Point mutations in a helical minibinder against a class I SAM-dependent methyltransferase

The surface that the binder covers on this class I SAM-dependent methyltransferase from Gammaproteobacteria is made mostly of loops, with a few helical residues, and mixes hydrophobic side chains with polar groups and exposed backbone. The binder has 64 residues and lays two helices across this surface. Every structure and every statement about binding here comes from prediction, and nothing has been measured.

Target sequence: MTTPHQAVARIIDTTQPQTLLVCGVLAEEAGRHWQLHNKHSHLTTLTETSLKDAFPLPEIQDLALVTDVLEHLPRAQGEILLGQLRNYGTHQIAVVVKPDHGWSFTDFIALGFRRQAELESDGEPSTLYTYNIDTYNHKRAWNNPDNWANPEMWGKAWW

Starting binder: SIEAKVEMLQRHLKFKEKQMRILREMIAESDGEERYYAKRLLKSFQDTYANLMSQYIKALEELQ

Structure prediction before any mutation:
């Protein structure tokens, strides 16, 4: 079973973002690690206190990572966060969310996300959802869990 | 600066235009629930585009 850290690292490696936005603890750690090894990349950190004034973003983001946040936000604020990221300047969004977050699969589908993988770390499950308009197409195997268990399929046709 | 804001809004408008074009193609090639959700997303993007355009026009007026 893939860990949240491994999943986020693989998405960053696959995307090779020149602009990266991070929101939440794991996302921030992954973003700092990426920037350390990719000094020309630009890292933007979005916090709960900075959400109100962040949009439209000053730069178009190649990738936005959202981890450890939806579990703590009121539902309406989480919808605003994801909707603003999606609508105001982001190519791809990756969300890691733990169980009991109050969000259903249908809620994510309605926002334009796809369920990419079930993750686990130290017996604690979580789910990876992604948004990428270039791969938002039902003809691809994006709903097949078997493709998410195979690392070679990550970042292919449905990214 | 107002010039920087105008340029930023232009980039957002162009980016959103591309995304809406992609969505329209997806809608034309899909049906059922996927078409339904794609249409809802397109409507949301159209509202976003109108908002960005409004900000852009206001920024142009301030520049001149």
């Amino acid at each position: 079973m893939t860990t949240p850290h491994q999943a986020v690292a693989r998405i960053i490696d696959t995307t090779q973002p020149q602009t990266l936005l991070v929101c939440g603890v794991l996302a921030e750690e992954a973003g700092r690690h990426w920037q350390l090894h990719n000094k020309h990349s630009h890292l933007t950190t979005l916090t709960e206190t900075s959400l109100k004034d962040a949009f439209p973003l000053p730069e178009i983001q190649d990738l936005a990572l959202v981890t450890d946040v939806l579990e703590h936000l009121p539902r309406a604020q989480g919808e605003i966060l994801l909707g603003q990221l999606r609508n105001y300047g982001t190519h791809q969004i990756a969300v890691v969310v733990k169980p009991d977050h109050g969000w259903s699969f249908t809620d994510f589908i309605a926002l334009g996300f796809r369920r990419q993988a079930e993750l686990e770390s130290d017996g604690e499950p979580s789910t990876l959802y992604t948004y990428n308009i270039d791969t938002y197409n039902h003809k691809r195997a994006w709903n097949n869990p078997d493709n998410w268990a195979n690392p070679e399929m990550w970042g292919k046709a449905w990214w | 600066s107002i010039e920087a804001k105008v340029e930023m809004l232009q980039r957002h408008l162009k980016f959103k235009e591309k995304q809406m074009r992609i969505l329209r193609e997806m809608i034309a090639e899909s049906d059922g629930e996927e078409r339904y959700y794609a249409k809802r997303l397109l409507k949301s993007f159209q509202d976003t585009y109108a908002n960005l355009m409004s900000q852009y026009i206001k920024a142009l007026e301030e520049l001149q």

Initially, binder helix 1 runs from target P56, P58 and I60 toward target I133 and Y136. Helix 2 returns past target I109 and A110 to target R86, N87 and Y88. Each step makes one binder mutation in the running best, and the mutation is carried forward only if the design ranks better.

Step 1 makes Q55M in helix 2, where the glutamine only grazes target P56. Predicted affinity is essentially unchanged. The methionine packs against that proline, but binder H12 loses its packing on target L57, so the gain and loss may cancel.

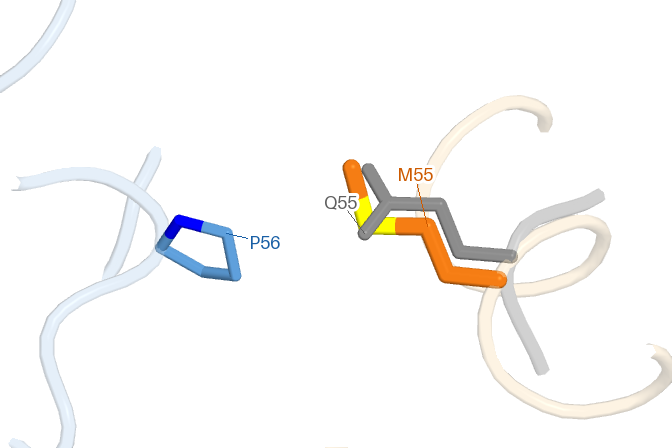
Q55M beside target P56, with the old side chain in gray, the new one in orange and the target in blue. Only one of the repeated predictions is pictured each time, with dashes for its possible hydrogen bonds; the description keeps to bonds found in a majority of the models.

Step 2 tries Q19K in helix 1, replacing a glutamine in marginal contact with target R86, T90, Y131 and I133. The design ranks about the same. The lysine hydrogen-bonds to target H91, packs on I133 and forms a salt bridge with D134. Binder H12 meanwhile stops packing on target L57 and Y88, which may offset these additions.

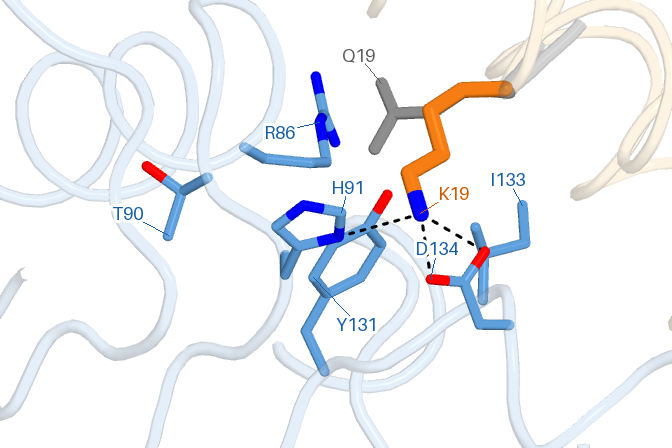
Q19K among target R86, T90, H91, Y131, I133 and D134.

In step 3, N51M replaces a helix 2 asparagine that hydrogen-bonds to target Y88. Predicted affinity decreases. Methionine only brushes the tyrosine, so it appears to give up a polar contact without supplying useful packing in return.

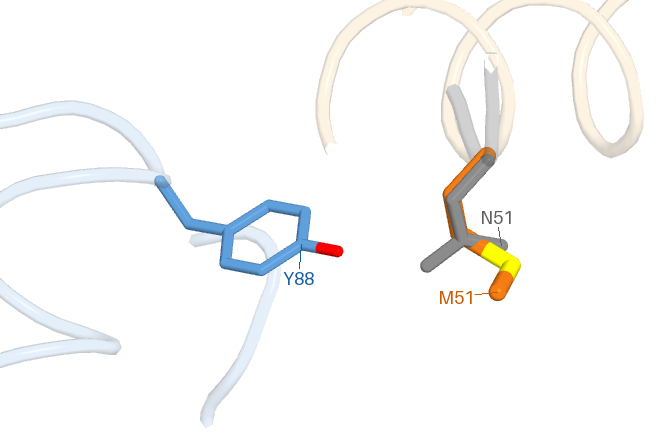
N51M beside target Y88.

Step 4 is T48M, at a helix 2 threonine that hydrogen-bonds to target N87 and packs against both N87 and Y88. The variant is expected to be a far weaker binder. It cannot be placed on the target with confidence, so its contacts are unknown. Plausibly, a long side chain with no hydroxyl fits poorly where the helix lies so close to the target.

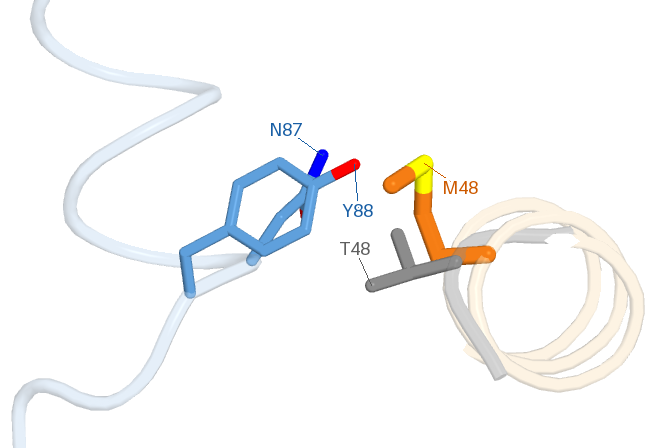
T48M with target N87 and Y88.

Step 5 introduces E34N near the start of helix 2, where the glutamate hydrogen-bonds to target H138 and rests against it. Predicted affinity holds steady. Asparagine keeps the packing without the hydrogen bond, suggesting that this bond contributes little.

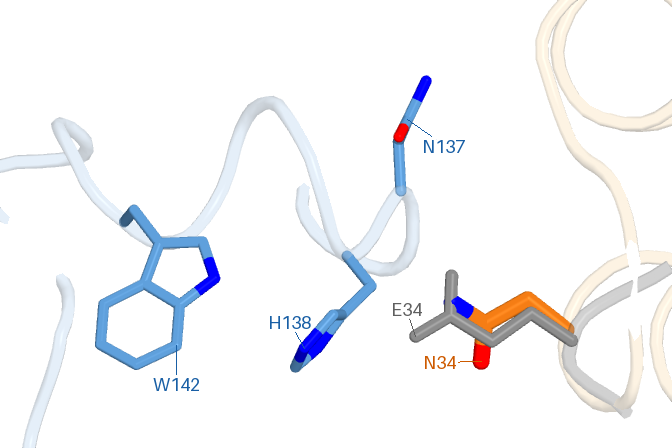
E34N near target N137, H138 and W142.

In step 6, L41D changes a helix 2 leucine that lies against target R86. The design ranks far worse, even though the aspartate forms a salt bridge with that arginine and a hydrogen bond to target Y136. The site probably favors a hydrophobic group, since a partly buried carboxylate must shed water at a cost that new polar contacts may not repay.

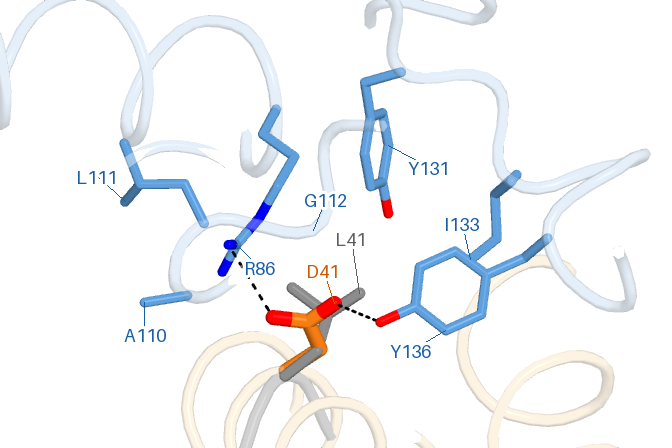
L41D among target R86, A110, L111, G112, Y131, I133 and Y136.

Step 7 makes R40K at a helix 2 arginine with no persistent target contact. The ranking hardly moves. Lysine finds no partner either, and keeping the charge at an unengaged position presumably disturbs little.

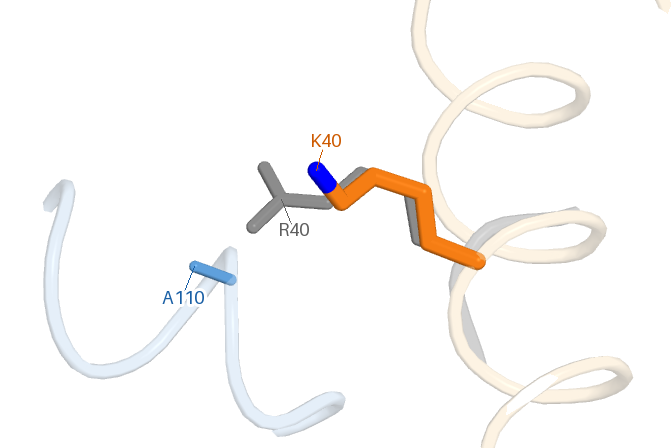
R40K near target A110.

Step 8 tries E34D, shortening the glutamate that packs on and hydrogen-bonds to target H138. The variant is expected to bind about as well. Aspartate makes no lasting contact with the target, which implies that the interaction with this histidine is dispensable.

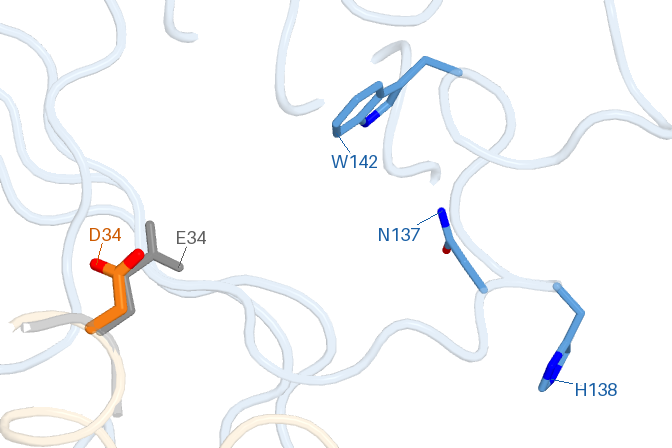
E34D near target N137, H138 and W142.

Step 9 is L23Y in helix 1, where the leucine packs on target I133 and Y136. Predicted affinity increases, and this design becomes the running best. The tyrosine itself only skims target Y131 and T135, but contacts shift around it. Binder F15 now packs on target I133, binder Q19 hydrogen-bonds to the backbone of target R86, and binder L41 reaches target L111. Lost are the packing of binder H12 on target L57, that of binder K16 on target N87, and the hydrogen bond from binder S44 to target R86. The larger ring may help indirectly, by changing how the two helices sit.

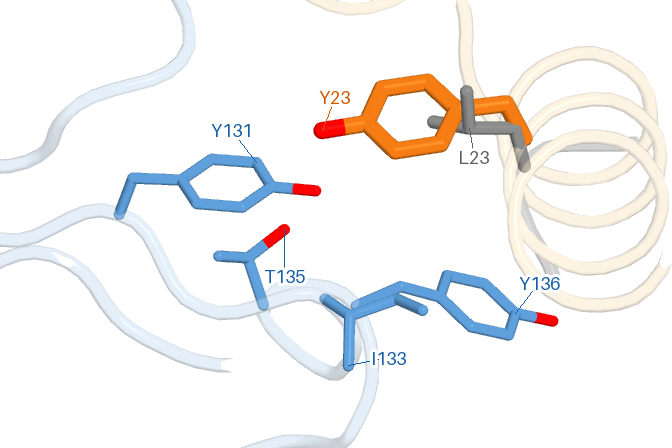
L23Y with target Y131, I133, T135 and Y136.

Step 10 repeats Q19K with L23Y in place. The glutamine now hydrogen-bonds to target Y131 and the R86 backbone, and packs on I133. Predicted affinity stays level, so glutamine remains. Lysine again engages target H91, I133 and D134, apparently trading one polar network for another of similar value. Other contacts also shift both ways: binder Y23, for example, gains a hydrogen bond to target Y131, while binder L52 leaves target P56 and Y88.

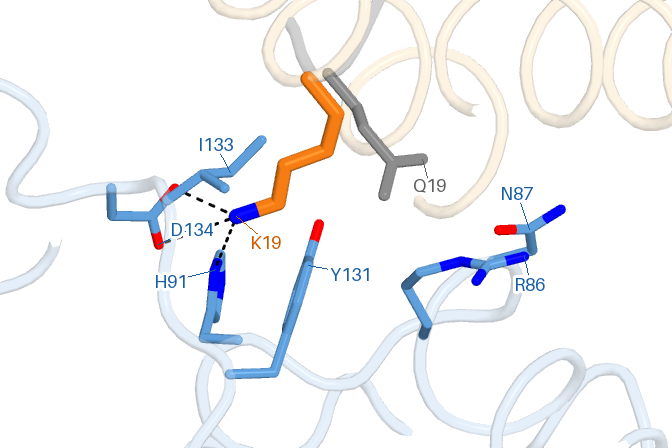
Q19K among target R86, N87, H91, Y131, I133 and D134.

In step 11, F45A replaces a helix 2 phenylalanine that packs on target R86 and N87. The design ranks worse. Alanine has no stable contact with the target, and small adjustments elsewhere, including a hydrogen bond from binder Y23 to target Y131, do not compensate. The ring likely matters because arginine and asparagine, although polar, offer flat groups and carbon atoms to pack against.

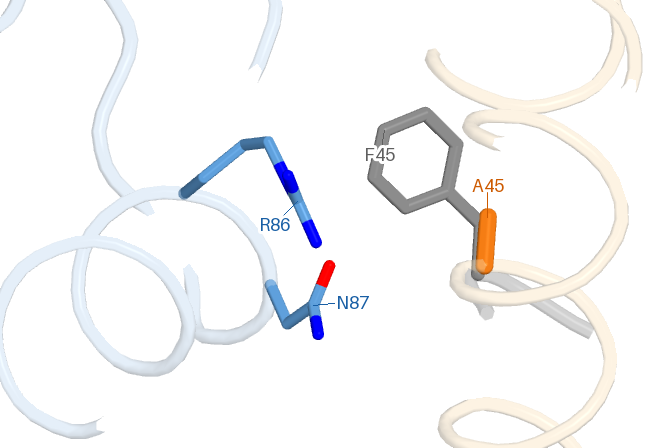
F45A with target R86 and N87.

Step 12 makes Y37F, at a helix 2 tyrosine resting on target I109 and A110. There is little change in predicted affinity. Phenylalanine covers the same hydrophobic pair, so the hydroxyl seems unnecessary.

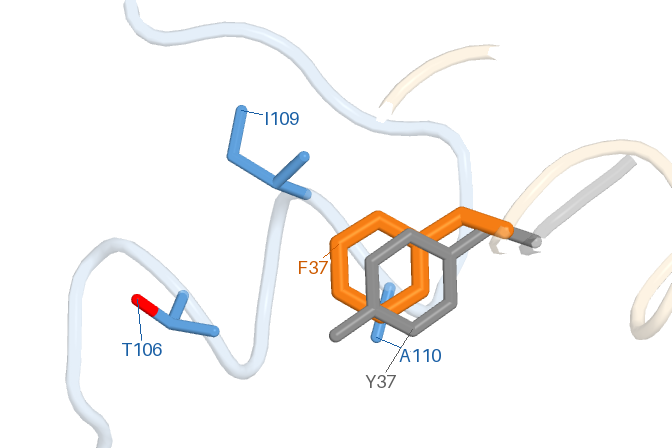
Y37F beside target T106, I109 and A110.

Step 13 introduces R11N in helix 1, where the arginine hydrogen-bonds to the backbone of target P58. The variant ranks alongside the running best. Asparagine loses that bond and just reaches target I60. A bond made by a long, flexible side chain in competition with water may be worth little here.

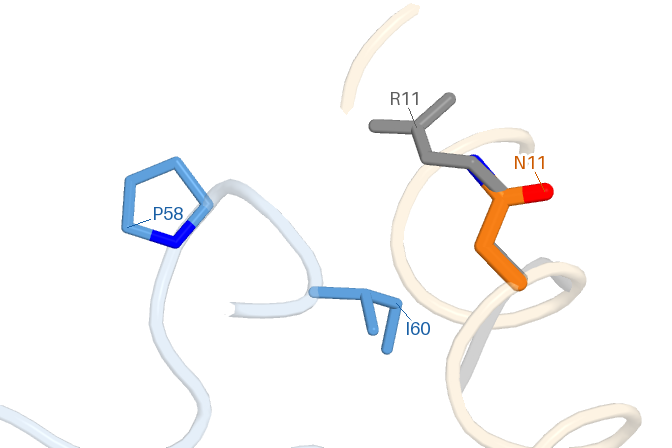
R11N near target P58 and I60.

Step 14 is L41K, at the leucine that now packs on both target R86 and L111. Predicted affinity decreases sharply, and no reliable bound arrangement emerges. A positive charge beside the target arginine is probably unfavorable. Because aspartate also fares badly, the simpler inference is that the position needs hydrophobic packing and accepts neither charge.

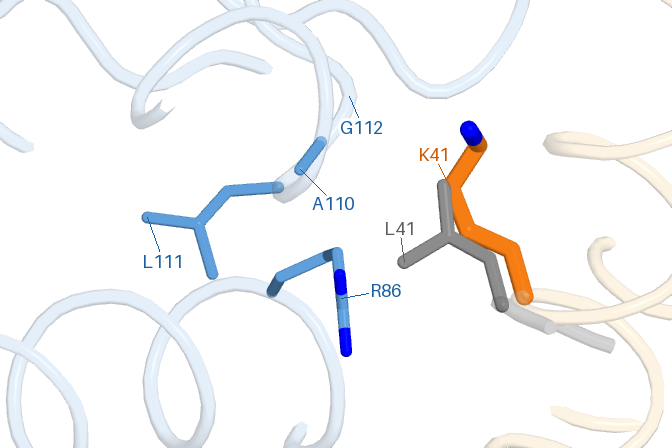
L41K among target R86, A110, L111 and G112.

In step 15, M8R changes a helix 1 methionine that spans target P56 and P58. The result is expected to be a weaker binder. Arginine keeps contact only with target P58. The nonpolar proline rings likely suit a flexible hydrophobic side chain better than one ending in a charge.

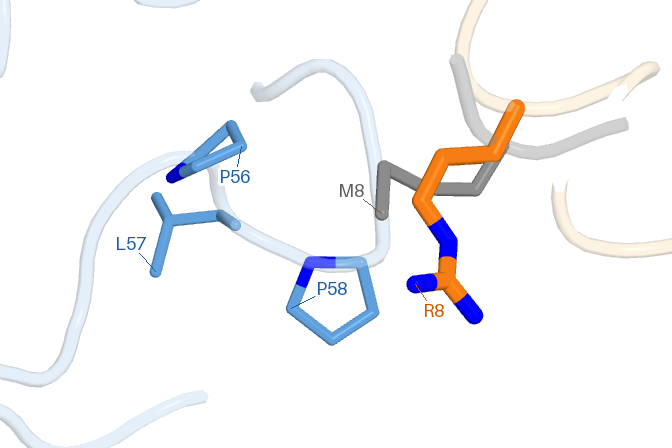
M8R with target P56, L57 and P58.

Step 16 tries Y37H at the tyrosine lying on target I109 and A110. The design ranks much as before. Histidine packs only on target A110, while binder R40 gains a hydrogen bond to that residue's backbone. This may make up for the smaller ring, or the position may simply be tolerant.

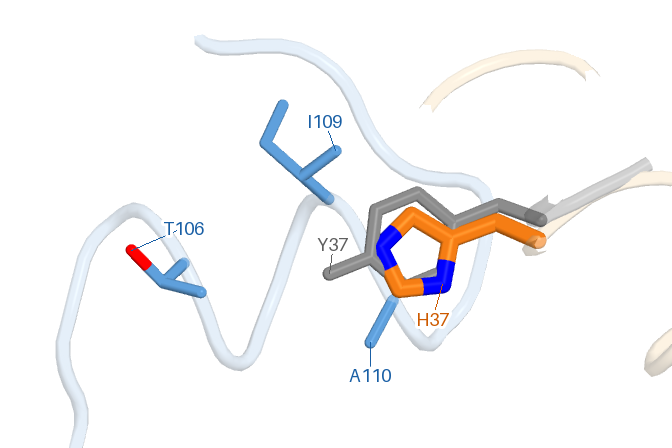
Y37H beside target T106, I109 and A110.

Step 17 makes K16L in helix 1, where the lysine hydrogen-bonds to the backbone of target N87. The design ranks better, and K16L joins L23Y in the running best. Leucine has only a glancing contact with target N87, so direct packing does not explain the gain. Elsewhere, binder R11 packs on target I60, binder E29 packs on target H138, and binder S44 adds a backbone hydrogen bond to target N87, while binder F15 leaves target I133. Leucine may stabilize the helix, or removing a charge at the interface may let the binder settle more favorably.

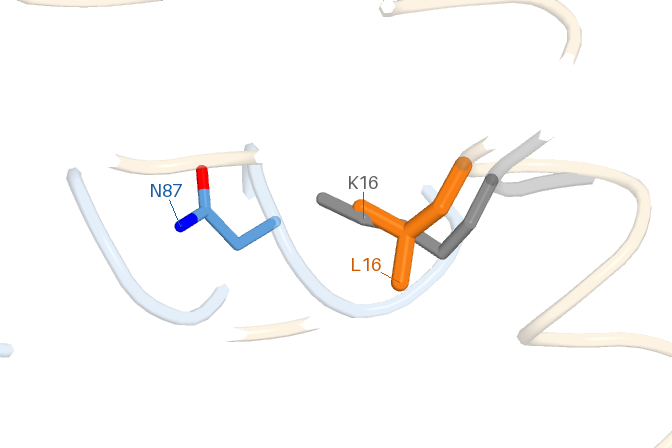
K16L beside target N87.

Step 18 is L52V, at a helix 2 leucine that packs on target Y88. Predicted affinity decreases. Valine still touches the tyrosine, and binder N51 regains its hydrogen bond to it. On the other helix, however, binder R11 loses its contacts with target P58 and I60, and binder K18 loses a salt bridge with target D134. The shorter, beta-branched valine is less suited to a helix and may shift the binder as a whole.

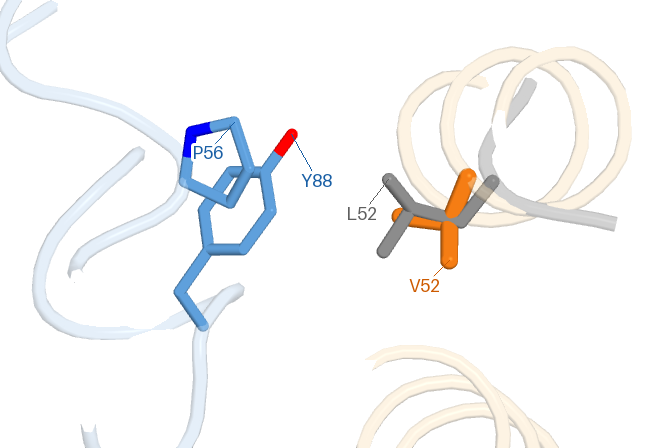
L52V with target P56 and Y88.

In step 19, E33V replaces a helix 2 glutamate that makes no sustained contact with the target. The variant is expected to be a comparable binder and is not carried forward. Valine also stays unengaged, consistent with a position outside the interface.

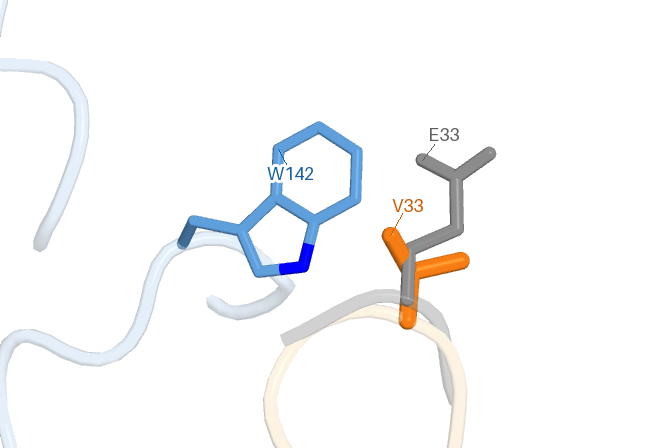
E33V near target W142.

The best design overall is K16L+L23Y, which ranks far better than the starting binder and has a confidently predicted interface.

Final binder: SIEAKVEMLQRHLKFLEKQMRIYREMIAESDGEERYYAKRLLKSFQDTYANLMSQYIKALEELQ

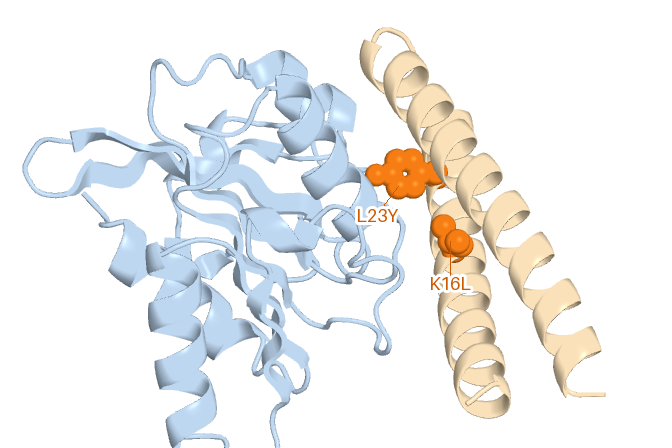
The final complex, with the target in pale blue, the binder in pale orange and the side chains introduced by K16L+L23Y as orange spheres.

The predictions favor a binder that fits closely around target R86, N87 and Y88, chiefly through helix 2. This calls for a hydrophobic leucine at binder position 41, a large ring at 45, a small hydrogen-bonding threonine at 48 and leucine over valine at 52. Binder S44 adds hydrogen bonds, although its contribution is untested. Asparagine is preferred to methionine at 51, even though its bond to target Y88 is absent from the final complex.

On helix 1, the predictions favor methionine at position 8 against the target prolines, leucine at 16, and tyrosine at 23, which packs on target I133 in the final complex. The latter two seem to act largely through other contacts. Binder H12 and F15 cover target I60 and nearby loop residues, but neither is varied. Binder positions 11, 19, 33, 34, 37, 40 and 55 accept the substitutions tried, with only aromatic rings sampled at 37. The changes to avoid, by these predictions, are above all a charge at 41 or a long side chain such as methionine at 48, followed by arginine at 8 and smaller side chains at 45 or 52. A new salt bridge is no guarantee of higher predicted affinity on this surface, especially when it replaces hydrophobic packing.